# A nanobody at the helices of an HMA domain

One arginine stands out on the surface considered here, the only positively charged side chain in a patch of helices and loops rich in alanine and serine. It belongs to our target, an HMA domain-containing protein from Actinomycetota, and the sequence shown may be a single domain of that protein. The binder is a nanobody.

Target sequence: MNAKRQMKVGRETSEVTYIVLNMDSDHSETTVSDRLLANPGVDAVVVDLERKGVTVRGQHLDVLALRASIESVGYQAA

Starting nanobody: EVQLVESGGGQVETGGSLRLSCQASGSLSSLDIVAWFRQRPGKEREFVATIHTSDGSTTYGSSVKGRFTISRDNAKSTVYLQMNSLKPEDTAVYYCYAQRYKSDSWGQGTQVTVSS

The two are predicted to dock like this:
């Protein structure tokens, strides 16, 4: 186990935000969002294209797996 | 849950080659992606390569593109990472990762050491 999950307030819901440096179009945000939604525990993904932010909300989120999802489609998570 | 077992790690001289294997407990067609990640000493785990099981398309990290090749053998339920032109910077624990809708797994890792 090389990473810990982050849990807000220790309840059922948690939230993680990634900065995705090379995200520059509506197609890139759809591609990243769809891959993240396929992860276990993800309930919602919110993309802020101007700030390059991708916020993932859900339960029992695995931060390494979420980063893997972003990178598996060719984007860099900072 | 899909179980993943990596093998093929070891020591090799700079410029050498190794092939890593990741055997999945079920058919590869039941997965959406299989990927390799690595963790270099003192660094965070980083992306190496992905293969998409539906069409065989691949994606590579910039530091390994042109030197590493990800491939698969569906009959053996195995994904490979062919590592050529190895450098000391490639020294790391290499992890296999697999995902399908709402389910994922990490392997336990295999050590690769590239000596000067």
């Amino acid at each position: 186990m090389n990473a810990k999950r982050q849990m807000k307030v220790g309840r059922e819901t948690s939230e993680v935000t990634y900065i995705v440096l090379n995200m520059d179009s509506d197609h890139s945000e759809t591609t990243v969002s769809d891959r993240l939604l396929a992860n276990p525990g993800v309930d919602a993904v919110v993309v802020d294209l101007e700030r390059k932010g991708v916020t993932v909300r859900g339960q029992h989120l695995d931060v390494l797996a979420l980063r893997a999802s972003i990178e598996s489609v060719g984007y860099q998570a900072a | 849950e899909v179980q993943l077992v990596e093998s093929g790690g070891g020591q090799v001289e700079t410029g050498g080659s190794l092939r890593l294997s990741c055997q999945a407990s079920g058919s590869l067609s039941s997965l959406d992606i299989v990927a390799w990640f690595r963790q270099r000493p003192g660094k965070e785990r980083e992306f190496v390569a992905t293969i998409h099981t539906s069409d065989g398309s691949t994606t590579y990290g910039s530091s390994v593109k042109g030197r590493f090749t990800i491939s698969r053998d569906n009959a053996k339920s195995t994904v490979y990472l062919q590592m050529n032109s190895l450098k000391p910077e490639d020294t790391a624990v290499y992890y296999c990762y697999a995902q399908r809708y709402k389910s994922d797994s990490w392997g336990q890792g295999t050590q690769v050491t590239v000596s000067s």

The structures and every change in binding come from computation, not from measurement. Residues are numbered sequentially along each chain, with no antibody numbering scheme. Each step mutates the nanobody, starting from the best design so far and being compared with it. At the outset, the nanobody has no reliably predicted position on the target.

## The CDR3 loop

What happens in CDR3 with Q to S at position 99 and R to K at position 100? The modelled interface deteriorates. The first mutation shortens a polar side chain and the second keeps a positive charge, but neither design docks reliably, so contacts cannot explain the difference.

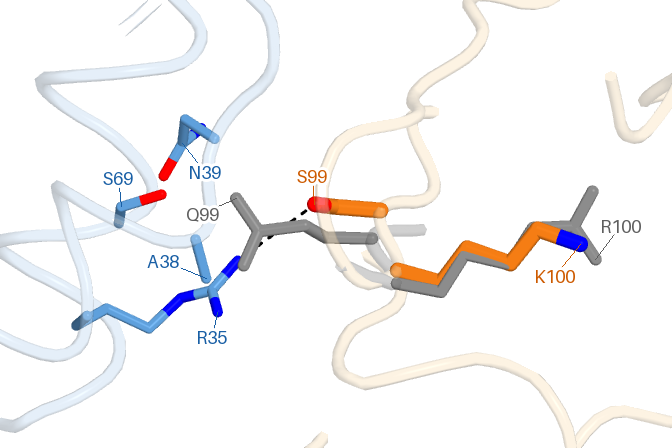
Q to S at 99 and R to K at 100 with target R35, A38, N39 and S69; in close-ups, old side chains are gray, new ones orange and target residues blue. These views use one predicted model apiece and draw its polar contacts as dashes; only those that persist from model to model count as bonds in the text.

What about S to G at position 103 on its own? This also weakens the modelled interface. Glycine removes a hydroxyl and frees the backbone, which may make the loop harder to order, though there is no dependable complex in which to check.

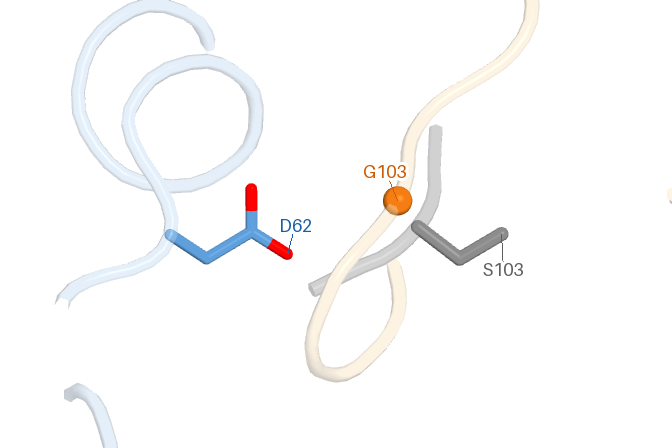
S to G at 103 with target D62, the old binder overlaid on the new model.

How does CDR3 take Y to E at position 101, K to R at position 102 and D to E at position 104? The modelled interface gets worse. Two mutations preserve charge, while the one at 101 trades an aromatic ring for an acid. Docking remains uncertain, and their effects cannot be separated.

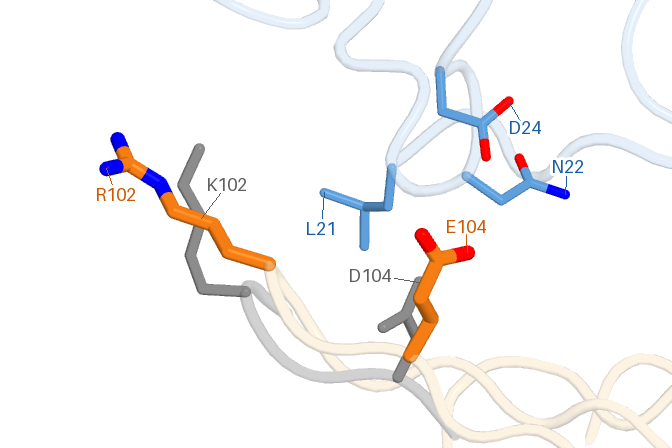
K to R at 102 and D to E at 104 with target L21, N22 and D24, the old binder overlaid on the new model.

## CDR3 and its neighbouring loops

Does it matter if we combine D to E at position 32, in CDR1, with Y to W at position 101 and S to N at position 103? The modelled interface stays about level. All three side chains grow while keeping their general character, and the nanobody still finds no definite seat. The starting design is retained.

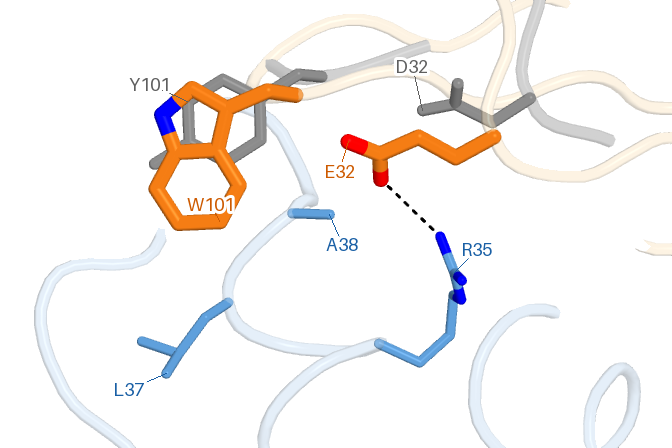
Y to W at 101 and D to E at 32 with target R35, L37 and A38.

And I to V at position 33, in CDR1, with Y to E at position 101? Here the modelled interface deteriorates. Both mutations remove nonpolar surface. Glutamate at 101 has now featured in two setbacks, though never alone and never with trustworthy contacts.

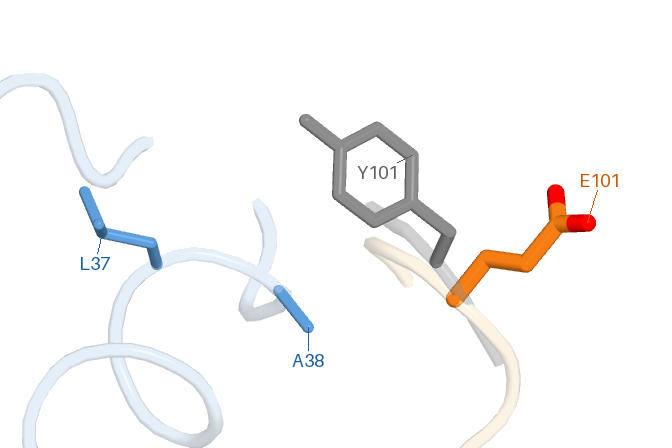
Y to E at 101 with target L37 and A38.

What comes of Y to F at position 97, at the base of CDR3, with S to G at position 103? The result is a poorer modelled interface, again without a settled placement. Each mutation deletes a hydroxyl. Since the glycine was unfavorable alone, this says little about phenylalanine.

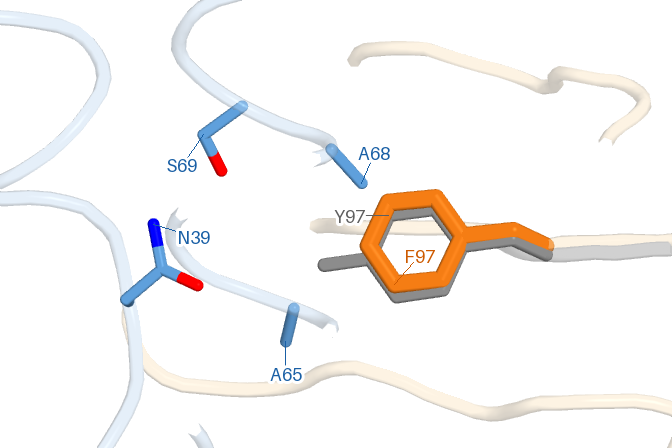
Y to F at 97 with target N39, A65, A68 and S69.

How do K to T at position 102 and S to T at position 103 fare? The modelled interface loses ground. A long, positive side chain disappears, and two adjacent branched residues may restrict the loop's shape. With docking unresolved, that remains conjecture.

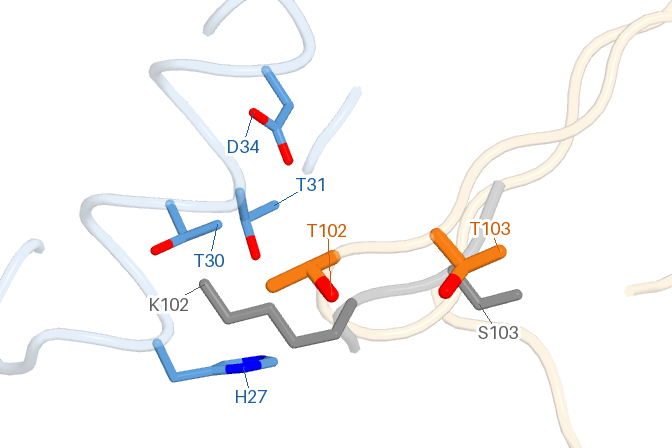
K to T at 102 and S to T at 103 with target H27, T30, T31 and D34, the old binder overlaid on the new model.

What follows from T to I at position 50, in CDR2, and S to D at position 103? Again the modelled interface deteriorates. One hydroxyl gives way to hydrocarbon and another to a negative charge, but no reliable contacts show which matters.

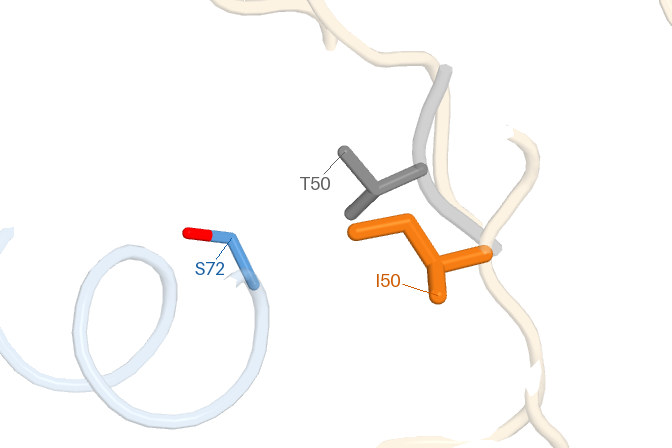
T to I at 50 with target S72.

Suppose all three loops change, with D to T at position 32, T to S at position 59 and K to R at position 102? The modelled interface comes out worse. CDR1 loses an acid, CDR2 a methyl group, and CDR3 gains a bulkier positive group. The placement is too uncertain to suggest a cause.

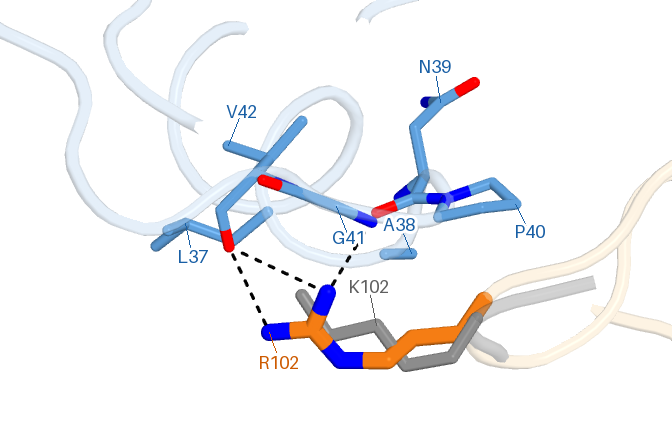
K to R at 102 with target L37, A38, N39, P40, G41 and V42.

## Around the target's arginine and the loop beyond it

What do H to P at position 52, Y to W at position 101 and D to N at position 104 do together? The modelled interface improves, making this the best design so far. The nanobody now has a credible position on the target. Its W101 rests against target L37 and A38, a nonpolar patch suited to a broad ring. Its N104, an amide that can donate hydrogen bonds as well as accept them, bonds to target N39.

P52, in CDR2, makes no consistent contact, though it could shape its loop. Tryptophan at 101 appeared earlier in a combination that brought no gain, so the credit stays with all three mutations as a group.

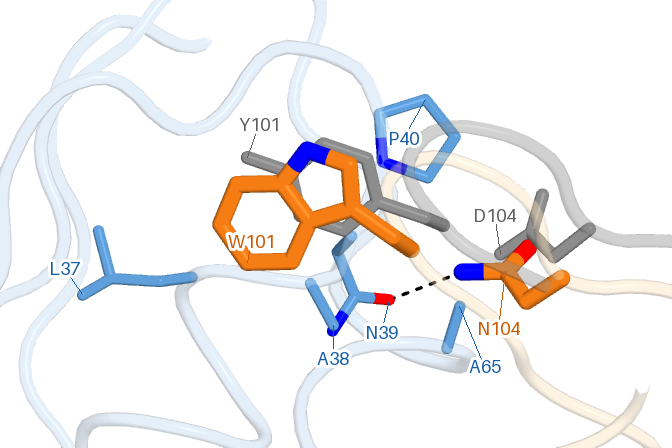
D to N at 104 and Y to W at 101 with target L37, A38, N39, P40 and A65.

What is the effect of Q to E at position 99 alone? The modelled interface improves, and the mutation is carried forward. Glutamine hydrogen-bonded to target R35, including its backbone, and to S69, while leaning on A38. Glutamate gives up the backbone bond and the A38 contact, but forms a salt bridge with R35 and both bonds to and presses against S69. The two side chains have nearly the same shape, so pairing a negative charge with the arginine is the likely source of the gain.

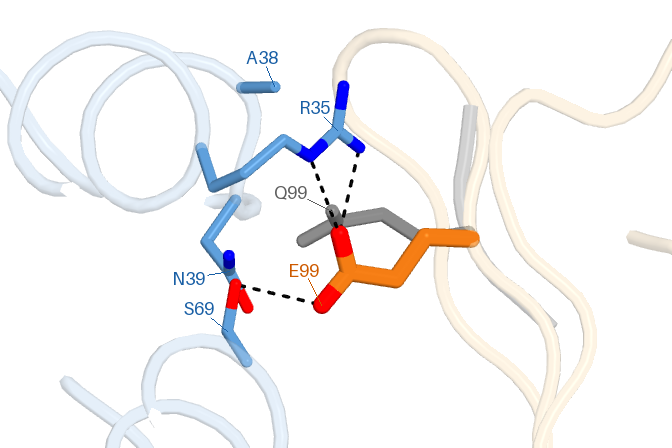
Q to E at 99 with target R35, A38, N39 and S69.

How does this design respond to I to L at position 33, A to G at position 35 and R to K at position 100? The modelled interface deteriorates sharply, and reliable docking is lost. The nanobody's I33 had fitted against target R35 and S72, while its A35 only grazed S72 and its R100 only brushed A38. These mild-looking mutations may disturb that fit or loosen the backbone, but none is isolated.

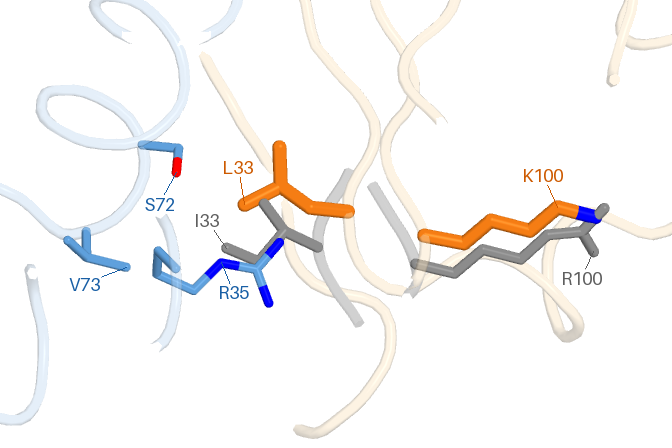
I to L at 33 and R to K at 100 with target R35, S72 and V73.

What about Y to N at position 97, K to D at position 102 and S to D at position 103? The modelled interface is far worse, with no dependable placement. The nanobody's Y97 had covered target A68, and S103 lightly touched A38 and P40. Its K102 hydrogen-bonded to the backbone of target L37, N39 and V42, with a further main-chain bond to A38. Backbone carbonyls at a helix end welcome lysine's positive tip. Aspartate cannot donate to them, which plausibly contributes to the loss.

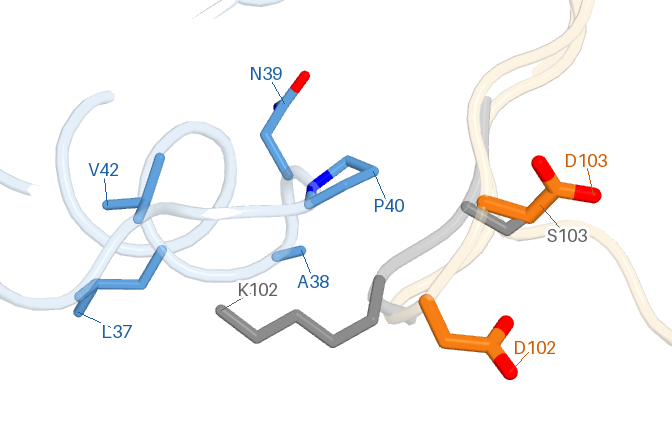
K to D at 102 and S to D at 103 with target L37, A38, N39, P40 and V42, the variant overlaid on the earlier design's model.

Where do T to L at position 50, E to S at position 99 and N to L at position 104 lead? To a much poorer modelled interface and an unsettled nanobody. Its T50 had hydrogen-bonded to the backbone of target S72, E99 had engaged R35 and S69, and N104 had bonded to N39 while lying against P40. Leucine side chains cannot hydrogen-bond and serine has no charge, so three polar anchors are compromised at once.

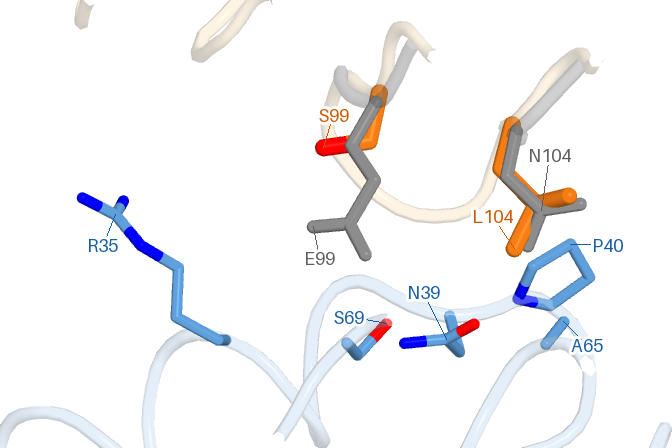
N to L at 104 and E to S at 99 with target R35, N39, P40, A65 and S69.

How about R to Y at position 100 with K to I at position 102? The modelled interface suffers badly, and the docking becomes uncertain. The nanobody's R100 had only slight contact with target A38, whereas K102 made several backbone bonds beside it. Isoleucine has no side-chain donor, making it the likelier culprit, although tyrosine may also play a part.

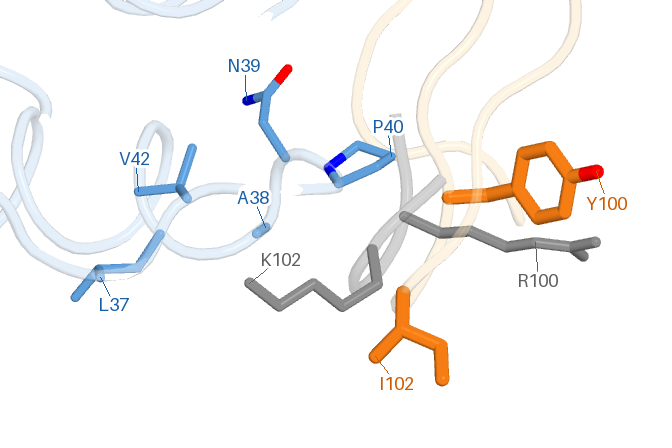
K to I at 102 and R to Y at 100 with target L37, A38, N39, P40 and V42.

## CDR2 and the target's other helix

What changes with T to S at position 50 and T to I at position 59? The modelled interface improves, and both mutations join the best design so far. Serine keeps threonine's hydroxyl, its hydrogen bond to the backbone of target S72 and its close fit there. At 59, threonine scarcely reached target G74, while isoleucine sits against both V73 and G74. That added nonpolar contact is a plausible explanation, though the pair is only tested together.

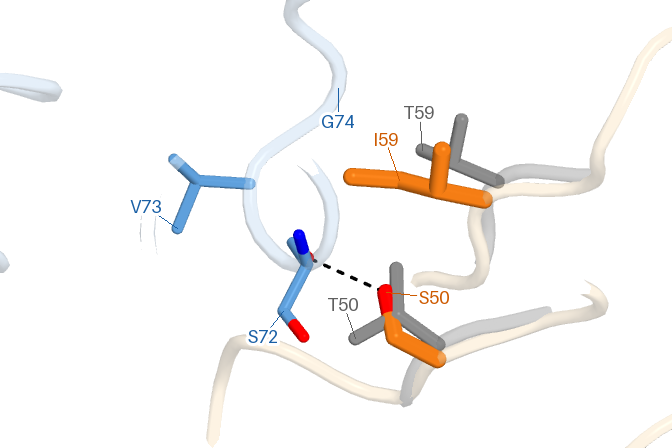
T to S at 50 and T to I at 59 with target S72, V73 and G74.

## CDR3 across both helices

What results from E to D at position 99, R to S at position 100 and N to R at position 104? A large deterioration in the modelled interface, which no longer has a reliable arrangement. Aspartate keeps the charge but may be too short to span target R35 and S69. Arginine may crowd the place where the nanobody's N104 met target N39 and P40, and the light touch of R100 on A38 is also at stake.

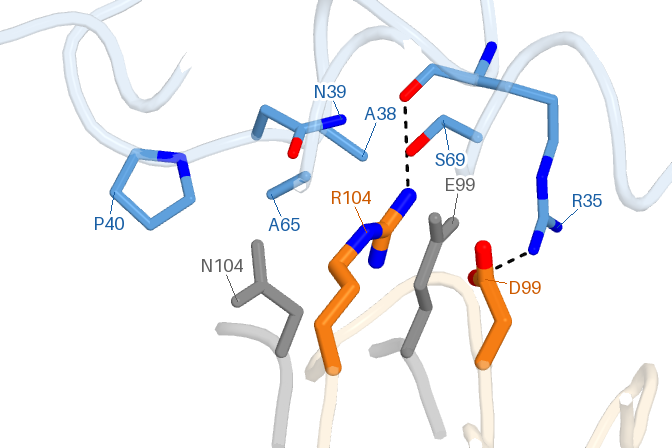
N to R at 104 and E to D at 99 with target R35, A38, N39, P40, A65 and S69.

And P to N at position 52, E to N at position 99 and K to W at position 102? The modelled interface deteriorates greatly, although the nanobody stays docked. Its N99 hydrogen-bonds to target R35 but loses the salt bridge and the S69 contacts. W102 keeps only the main-chain bond to target A38, dropping lysine's bonds to L37, N39 and V42. N52 lacks even proline's faint contact with target S72 and V73.

Elsewhere, the nanobody's I33 leaves R35, while Y97 gains a hydrogen bond to target S69 and N104 meets A65. These additions apparently cannot replace the lost charged interactions.

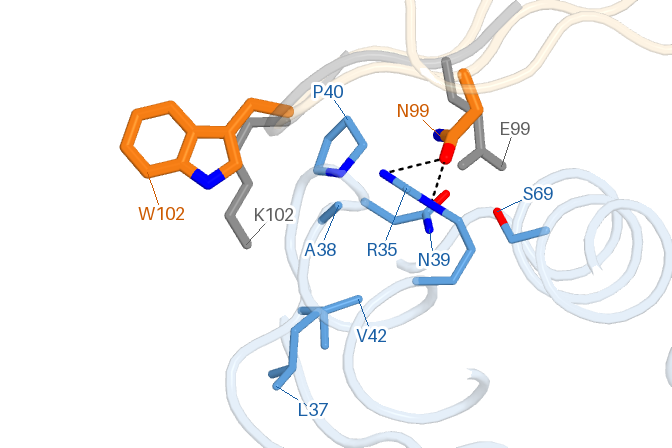
K to W at 102 and E to N at 99 with target R35, L37, A38, N39, P40, V42 and S69.

What happens with Y to Q at position 97, E to T at position 99 and W to L at position 101? The modelled interface falls far behind, and the nanobody's position becomes doubtful. The mutations remove the ring over target A68, the charge facing R35 and the ring against L37 and A38. Leucine is still nonpolar but offers less surface. Any of these losses could contribute.

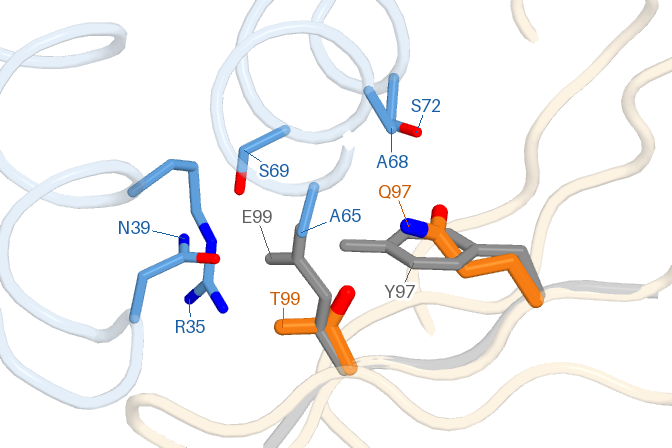
E to T at 99 and Y to Q at 97 with target R35, N39, A65, A68, S69 and S72, the variant overlaid on the earlier design's model.

## The whole interface

The best design overall carries six mutations: T to S at position 50, H to P at 52, T to I at 59, Q to E at 99, Y to W at 101 and D to N at 104. Its modelled interface is far better than the starting one, though it is predicted with only moderate confidence.

Final nanobody: EVQLVESGGGQVETGGSLRLSCQASGSLSSLDIVAWFRQRPGKEREFVASIPTSDGSTIYGSSVKGRFTISRDNAKSTVYLQMNSLKPEDTAVYYCYAERWKSNSWGQGTQVTVSS

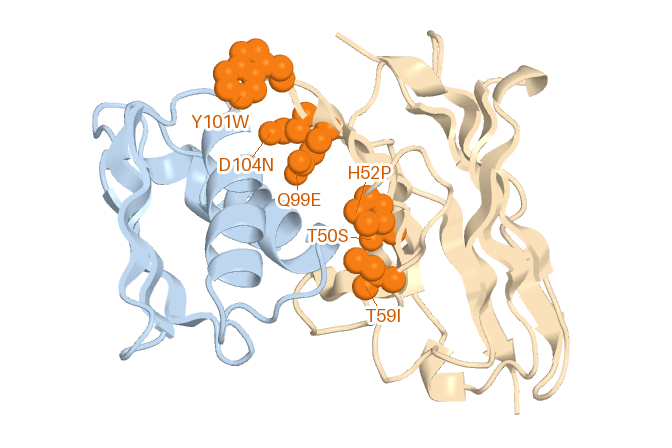
The final complex, with the target pale blue, the binder pale orange and side chains that differ from the start as orange spheres.

The predictions favor acids around target R35. Glutamate at nanobody position 99 has the clearest support, as the only gain from a single mutation, and D32 supplies a second salt bridge, with I33 alongside. They also favor hydrogen-bond donors: lysine at 102 for the target backbone at L37, N39 and V42, asparagine at 104 for N39, and a small hydroxyl at 50 for the backbone of S72.

Nonpolar side chains complete the modelled fit. The nanobody's W101 covers target L37 and A38, and I59 covers V73 and G74. Its Y97 joins framework residues F37 and W106 around target A68, while framework F47 lies against E71 and S72.

The predictions argue against shortening or neutralizing E99, replacing K102 with an acidic or nonpolar residue, putting hydrocarbon in place of the donors at 50 and 104, or removing the rings at 97 and 101. Those warnings come from combined mutations, so they apply more firmly to the overall pattern than to any one position.